# Redesigning a minibinder for an Ancylobacter SeqA domain protein

The target was the negative modulator of initiation of replication SeqA N-terminal domain-containing protein from Ancylobacter.

Target sequence: MSRYESIKIDLAVYKAIIAEKQSFSETPNSILRRLLNIDINKFNVEKRINDEKSWVSKEITLPHGTRFKTIYNKKEYEGSIVNGEWNLNGSNFSSPSAAISSVAKTKSGKRTNLNGWNYWMIMIPGTDKWRGLDEMRKRTVTLEDLD

Starting binder: GFIEILLKLNEKDALEYIKKNPQEFKKVFESMTDEEFLKVMDAMDDDKWQAVADFMFENFPKLGRRYMNIQFKKLNQ

Computed backbone of the complex, before any changes:
Amino acid sequence: MSRYESIKIDLAVYKAIIAEKQSFSETPNSILRRLLNIDINKFNVEKRINDEKSWVSKEITLPHGTRFKTIYNKKEYEGSIVNGEWNLNGSNFSSPSAAISSVAKTKSGKRTNLNGWNYWMIMIPGTDKWRGLDEMRKRTVTLEDLD
Amino acid sequence: GFIEILLKLNEKDALEYIKKNPQEFKKVFESMTDEEFLKVMDAMDDDKWQAVADFMFENFPKLGRRYMNIQFKKLNQ
Repeated sequence: MSRYESIKIDLAVYKAIIAEKQSFSETPNSILRRLLNIDINKFNVEKRINDEKSWVSKEITLPHGTRFKTIYNKKEYEGSIVNGEWNLNGSNFSSPSAAISSVAKTKSGKRTNLNGWNYWMIMIPGTDKWRGLDEMRKRTVTLEDLD
Repeated sequence: GFIEILLKLNEKDALEYIKKNPQEFKKVFESMTDEEFLKVMDAMDDDKWQAVADFMFENFPKLGRRYMNIQFKKLNQ
């Protein structure tokens, strides 16, 4: 429960305070808190949004808001990295392999132990290109590297 | 040829065939146009399609990415 104090101010001071109103919902108190830099919650919210957790692996880091997509069983799936986790179909997963396994179902059954690094295309926030997740990690020589 | 054999085989035999001939698989699919790639893959039943696709993604990720891009382009048209 907030406690308030009272002060006497003249009309000129009052008019100056109201002139700083930026939205219908602001009160004289909230205007003053903003002008005097007392209300740091706005800055803390913006900072937390900008500092939201990335997904971190040994090989790479994917920022919060990274989009990912794939096609499995001829269906398209898209999700995003939300606060350090693979958010897909309303669920959170800790790895790309867990994420692909969640949709890796065929008529003959569920497929497990898939290497999710090979299945996802990703788009880093602020970019406009989809890249393979596997392109972003160090890897050993594969059959594709042989002539 | 290779594709005719692949399309005649069931899922298990097709997977065994490409596992025994991985470089021929790579060579043949890399040489295809996007339309040929789609046509060949779409000719497979769903279980064979996914087995071949899983083989591609596991062993030839670059080829798998090309195929995924082809599929996304088709869905957007």

All structures here were predicted, and every binding outcome was computed from them rather than measured.

## 1. N69I and F72K

In the starting binder, Asn69 only grazed target Met121, while Phe72 lay against target Lys69, Thr70, Ile71 and Glu76. With N69I and F72K, predicted binding fell sharply, and the starting design stayed. The candidate could not be placed reliably on the target. Losing a well-packed aromatic ring is a plausible cause, though neither change was tested alone.

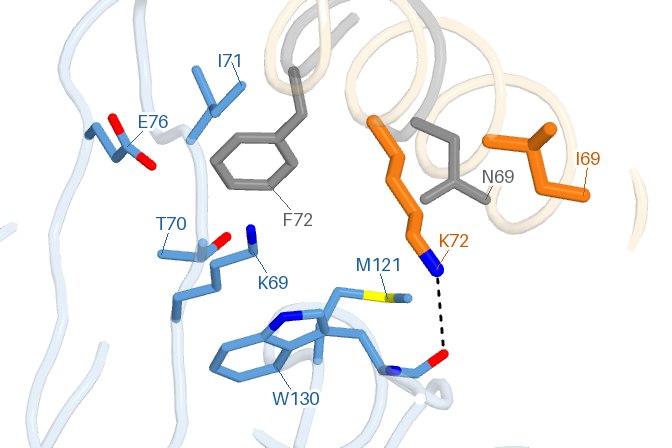
F72K and N69I, with old side chains in gray, new ones in orange, and target residues including Lys69, Ile71, Glu76 and Met121 in blue. Throughout, dashed lines are the polar contacts of just the one model drawn; the text goes by what most predictions agree on, which may be fewer bonds.

## 2. F57I and R65K

Binder Phe57 touched target Tyr119 and made a backbone hydrogen bond to Asn118; binder Arg65 formed salt bridges with target Asp134 and Glu135. The modelled interface improved with F57I and R65K, making this the running best. Ile57 packed against both Asn118 and Tyr119, and Lys65 kept the Asp134 bridge. A compact aliphatic group may fit there better than a ring, but this candidate alone could not assign credit.

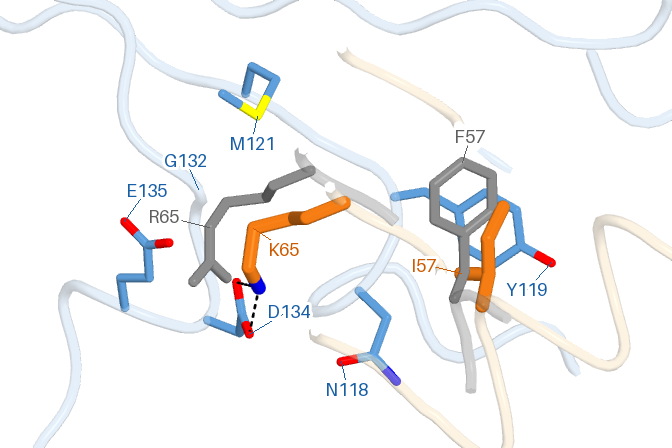
F57I and R65K near target Asn118, Tyr119, Asp134 and Glu135.

## 3. D47Q

Binder Asp47 hydrogen-bonded to a target loop, at Thr106 and the backbone of Lys107 and Ser108. D47Q gave a poorer predicted binder and was dropped. Gln47 merely brushed the loop, which suggests that the site suits a short, charged hydrogen-bond acceptor.

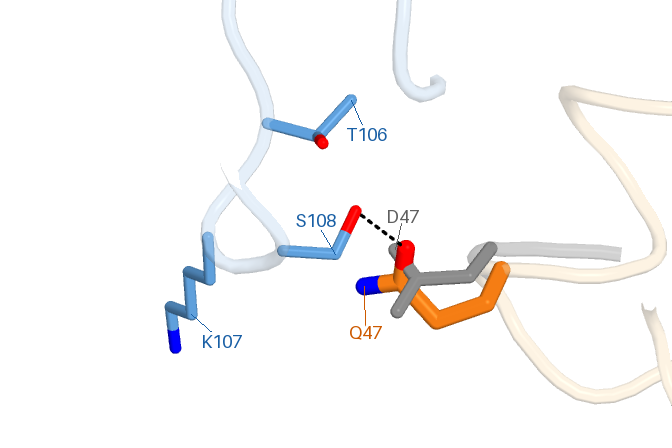
D47Q beside target Thr106, Lys107 and Ser108.

## 4. I57H

I57H replaced the isoleucine resting on target Asn118 and Tyr119. The modelled interaction became much weaker, so Ile57 stayed. His57 hydrogen-bonded to Asn118 and still touched Tyr119, but binder Asp46 lost its salt bridge to target Lys74. The new polar bonds apparently could not substitute for aliphatic packing.

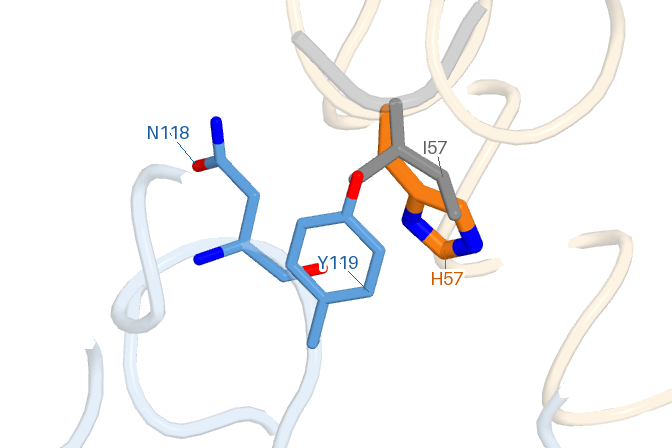
I57H with target Asn118 and Tyr119.

## 5. Q71M

Binder Gln71 leaned on Ile71, in a target strand. Q71M strengthened the modelled interaction and joined the running best. Met71 kept that contact and also reached target Lys74. Its flexible, nonpolar chain probably suited both the isoleucine and the hydrocarbon stem of the lysine.

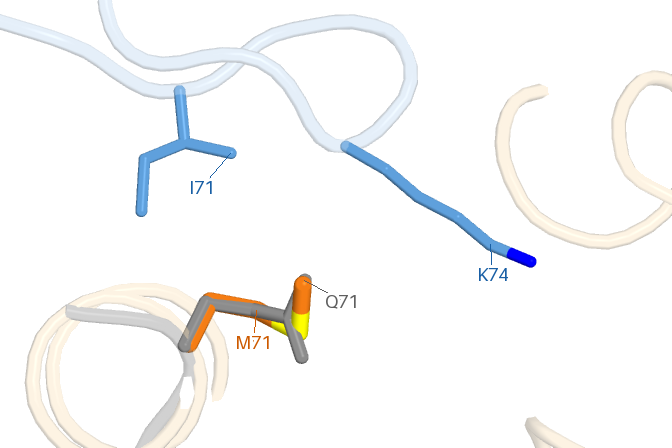
Q71M with target Ile71 and Lys74.

## 6. W49L, Q50K, E58M and M71L

Binder Trp49 and Met71 both touched target Lys74, while Gln50 and Glu58 hydrogen-bonded to the target backbone at Asn73 and Asn115, respectively. Together, the four changes were expected to hurt, and none was kept. The binder shifted: Leu49 met target Asn73 and Lys74, Lys50 bonded to the backbone of target Ala104 instead, Met58 had no stable partner, and Leu71 touched only target Ile71. Any of the lost contacts could have mattered.

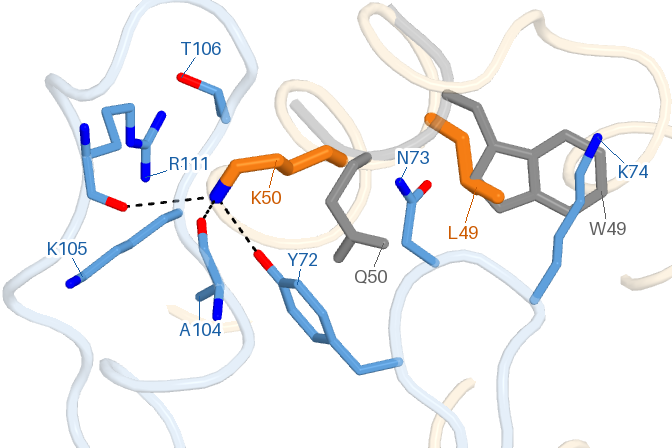
Q50K and W49L near target Tyr72, Asn73, Lys74 and Ala104.

## 7. K65R

In the running best, Lys65 paired with target Asp134 and Glu135. Restoring arginine with K65R left predicted binding essentially unchanged, and lysine stayed. Arg65 made the same salt bridges, so either positive side chain seemed to serve. By inference, F57I probably drove the gain in candidate 2.

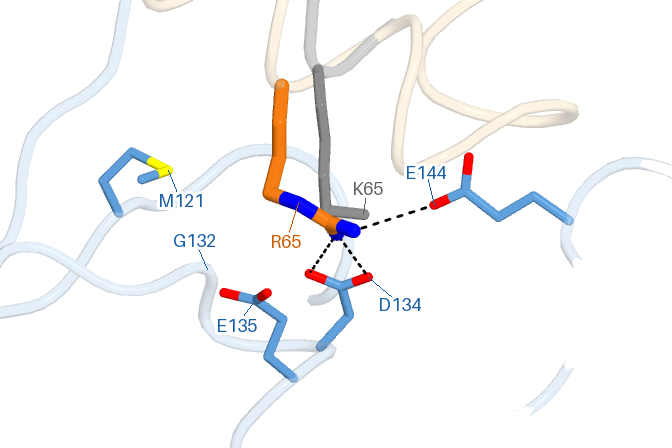
K65R facing target Asp134 and Glu135.

## 8. D46E and I57F

Binder Asp46 formed a salt bridge with target Lys74, and Ile57 sat against target Asn118 and Tyr119. Under D46E and I57F the modelled interface deteriorated greatly, and both were discarded. Glu46 turned to target Asn73, giving up the bridge, while Phe57 retained both neighbours. The longer acid may have misplaced its charge, and the returning ring may also have fitted poorly.

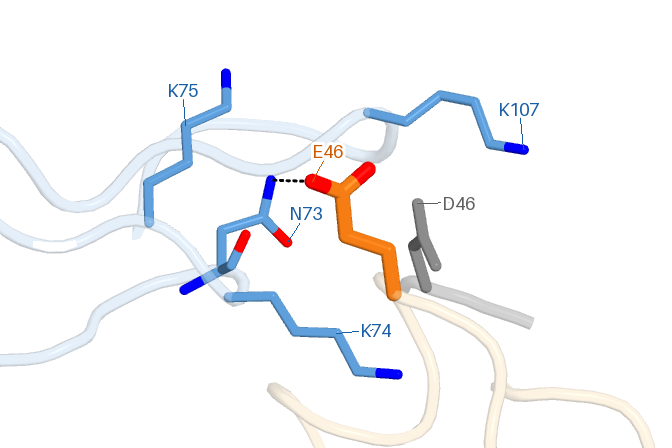
D46E near target Asn73 and Lys74.

## 9. Q50R

Binder Gln50 nestled against target Tyr72 and Thr106 and hydrogen-bonded to the Asn73 backbone. Predicted binding was reduced by Q50R, so glutamine remained. Arg50 kept only the Tyr72 contact, and binder Glu11 and Asp54 lost their salt bridges to target Arg111. A long, positive side chain may have disturbed this already basic region.

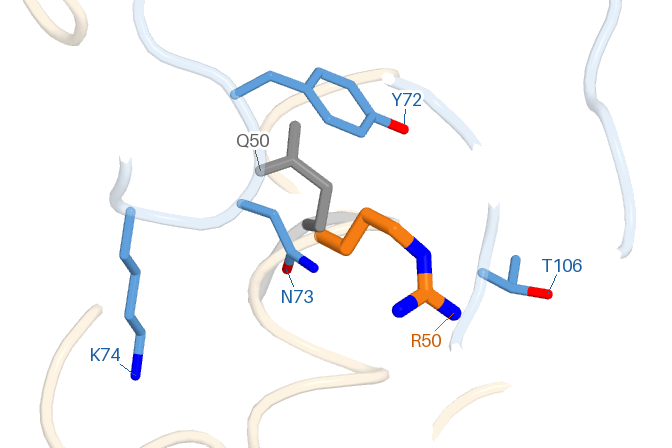
Q50R among target Tyr72, Asn73, Lys74 and Thr106.

## 10. D46S, D47E, D54H and L75A

Binder Asp46 paired with target Lys74, Asp47 held the target's Thr106 loop, Asp54 engaged target Tyr72, Arg111 and Tyr119, and Leu75 touched target Ile71. Changing all four produced a far poorer predicted binder, which was set aside. In a shifted pose, Ser46 touched Lys74 without a charge pair, Glu47 traded its loop hydrogen bonds for a bridge to target Lys107, His54 kept only Tyr119, and Ala75 lost steady contact. Disruption of the aspartate network was a likely contributor.

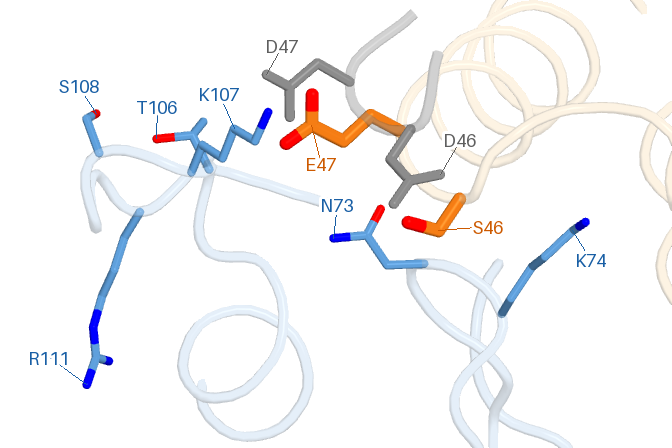
D47E and D46S near target Lys74, Thr106, Lys107 and Arg111.

## 11. D47Y, W49Y, I57N and M68Q

Besides the loop-binding Asp47, this candidate changed Trp49, Ile57 and Met68, which touched target Lys74, the Asn118–Tyr119 pair and Ile71, respectively. Predicted binding dropped steeply, and the running best stood. Tyr47 touched target Lys107 without hydrogen bonds, Tyr49 stayed on Lys74, and Asn57 and Gln68 made new polar contacts. The changes at 47 and 57 were the likeliest causes, given candidates 3 and 4.

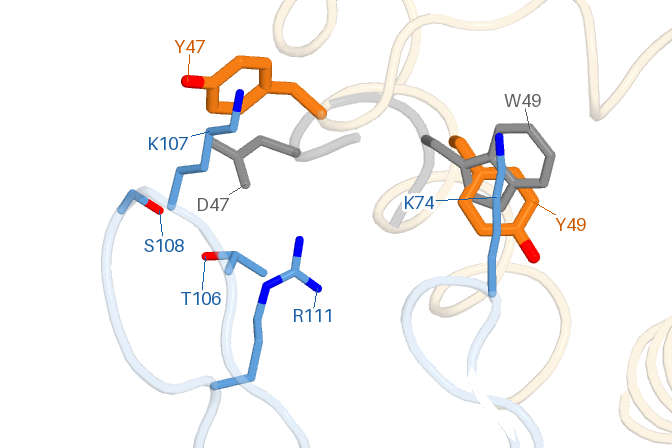
D47Y and W49Y near target Lys74, Lys107 and Ser108.

## 12. D46T and D54N

D46T and D54N neutralized the binder acids paired with target Lys74 and Arg111. The modelled interaction got weaker, and both aspartates were retained. Thr46 packed against target Asn73 and Lys74, and Asn54 preserved the hydrogen bonds to target Tyr72 and Tyr119. Both salt bridges were gone, however, suggesting that charge mattered at one or both positions.

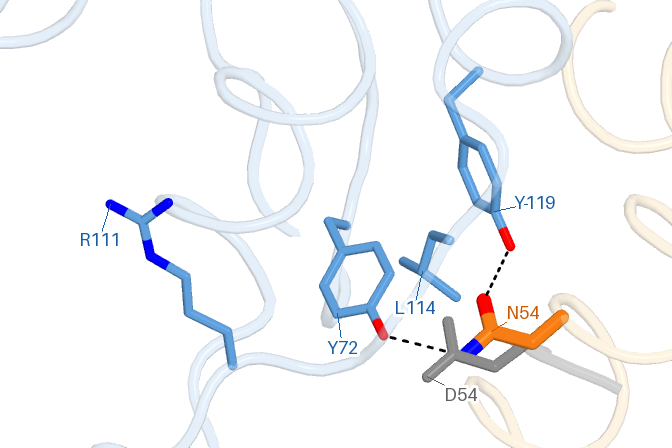
D54N with target Tyr72, Arg111 and Tyr119.

## 13. E11L, E58L, K65N and L75R

Binder Glu11 paired with target Arg111, Glu58 bonded to the target's Asn115 backbone, Lys65 bridged target Asp134 and Glu135, and Leu75 rested on target Ile71. These changes were expected to hurt badly and were not carried forward. Leu11 and Leu58 made little contact, and Asn65 offered only hydrogen bonds. Arg75 gained a bridge to target Glu76, apparently too little to offset the lost charge pairs.

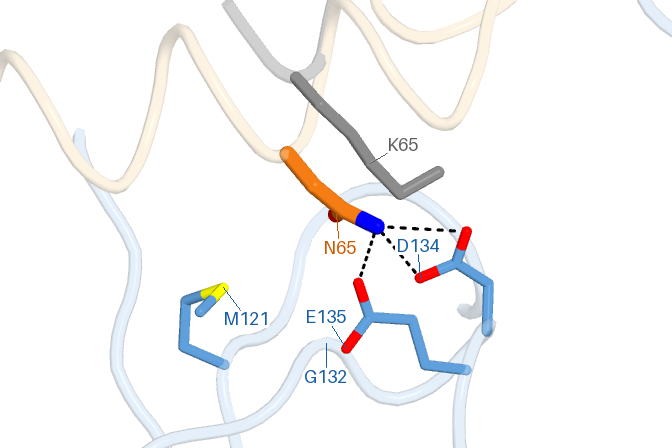
K65N beside target Asp134 and Glu135.

## 14. Q50F

Q50F put an aromatic ring where glutamine had contacted target Tyr72, Thr106 and the Asn73 backbone. The result was a much poorer predicted binder, and Gln50 stayed. No trustworthy bound arrangement emerged. With Q50R, this suggested that glutamine's size and hydrogen bonding were hard to replace.

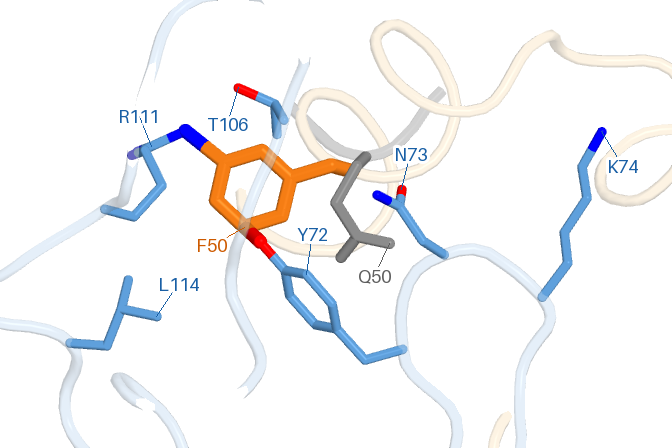
Q50F with target Tyr72, Asn73, Thr106 and Arg111.

## 15. K26R, W49S, A53Q and K65R

Binder Lys26 and Ala53 had no lasting target contacts, Trp49 touched target Lys74, and Lys65 paired with target Asp134 and Glu135. Predicted binding improved, and all four changes entered the running best. Gln53 hydrogen-bonded to the backbone of target Ile71, and Arg65 added packing against target Met121. Ser49 only skimmed Lys74, and Arg26 still had no partner. Elsewhere, the backbone of binder Met44 bonded to Lys74, and Asp47 gained a bridge to target Arg111. These added polar contacts may explain the gain, but no single change could be credited.

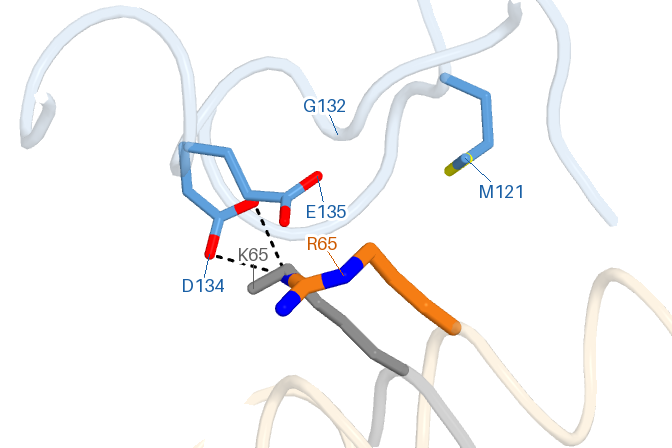
K65R with target Met121, Asp134 and Glu135.

## 16. D54E and M68F

Binder Asp54 bonded to target Arg111 and Tyr119, while Met68 lay against target Ile71 and Tyr119. The modelled interface deteriorated with D54E and M68F, and neither was kept. Glu54 maintained the salt bridge and Phe68 added target Met121, but binder Asp47 lost several of its loop contacts. The larger side chains may have eased the binder away from that loop.

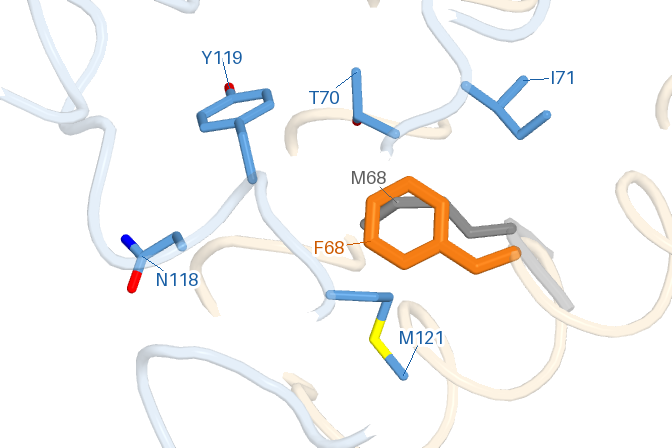
M68F near target Ile71, Tyr119 and Met121.

## What this target wants from a binder

Candidate 15 was the overall best and a far better predicted binder than the start, with a confidently modelled interface. It carried K26R, W49S, A53Q, F57I and Q71M, with position 65 back at its original arginine.

Final binder: GFIEILLKLNEKDALEYIKKNPQEFRKVFESMTDEEFLKVMDAMDDDKSQAVQDFMIENFPKLGRRYMNIMFKKLNQ

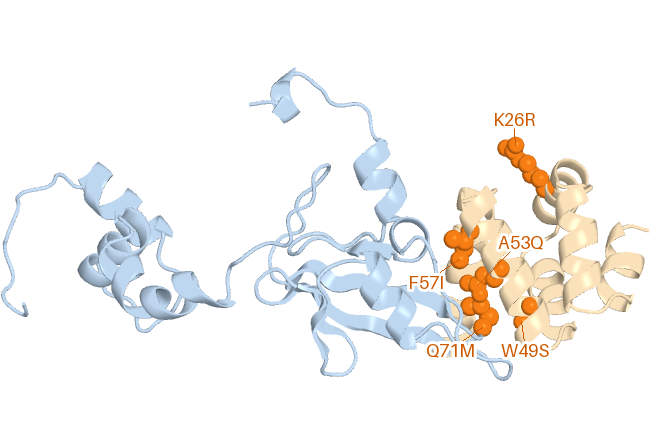
The final complex, with the target in pale blue, the binder in pale orange, and side chains that differ from the start as orange spheres.

The predictions favored an interface built mainly on two binder helices. One was largely polar, with short acids facing basic target loops: Asp46 at target Lys74, Asp47 at target Thr106, Ser108 and Arg111, and Asp54 at target Arg111 and Tyr119. Binder Gln50 and Gln53 reached the target backbone, and position 57 did best with isoleucine.

On the other helix, the predictions favored nonpolar Met68, Met71 and Phe72 around the target's Ile71 strand, plus lysine or arginine at binder position 65 for target Asp134 and Glu135.

They disfavored replacing Gln50 and putting rings or polar groups at 57. Candidates that neutralized or lengthened the aspartates, removed the charge at 65 or put lysine at 72 also fared worse, though most carried several changes. A new contact was seldom enough to improve predicted binding when these established ones were disrupted.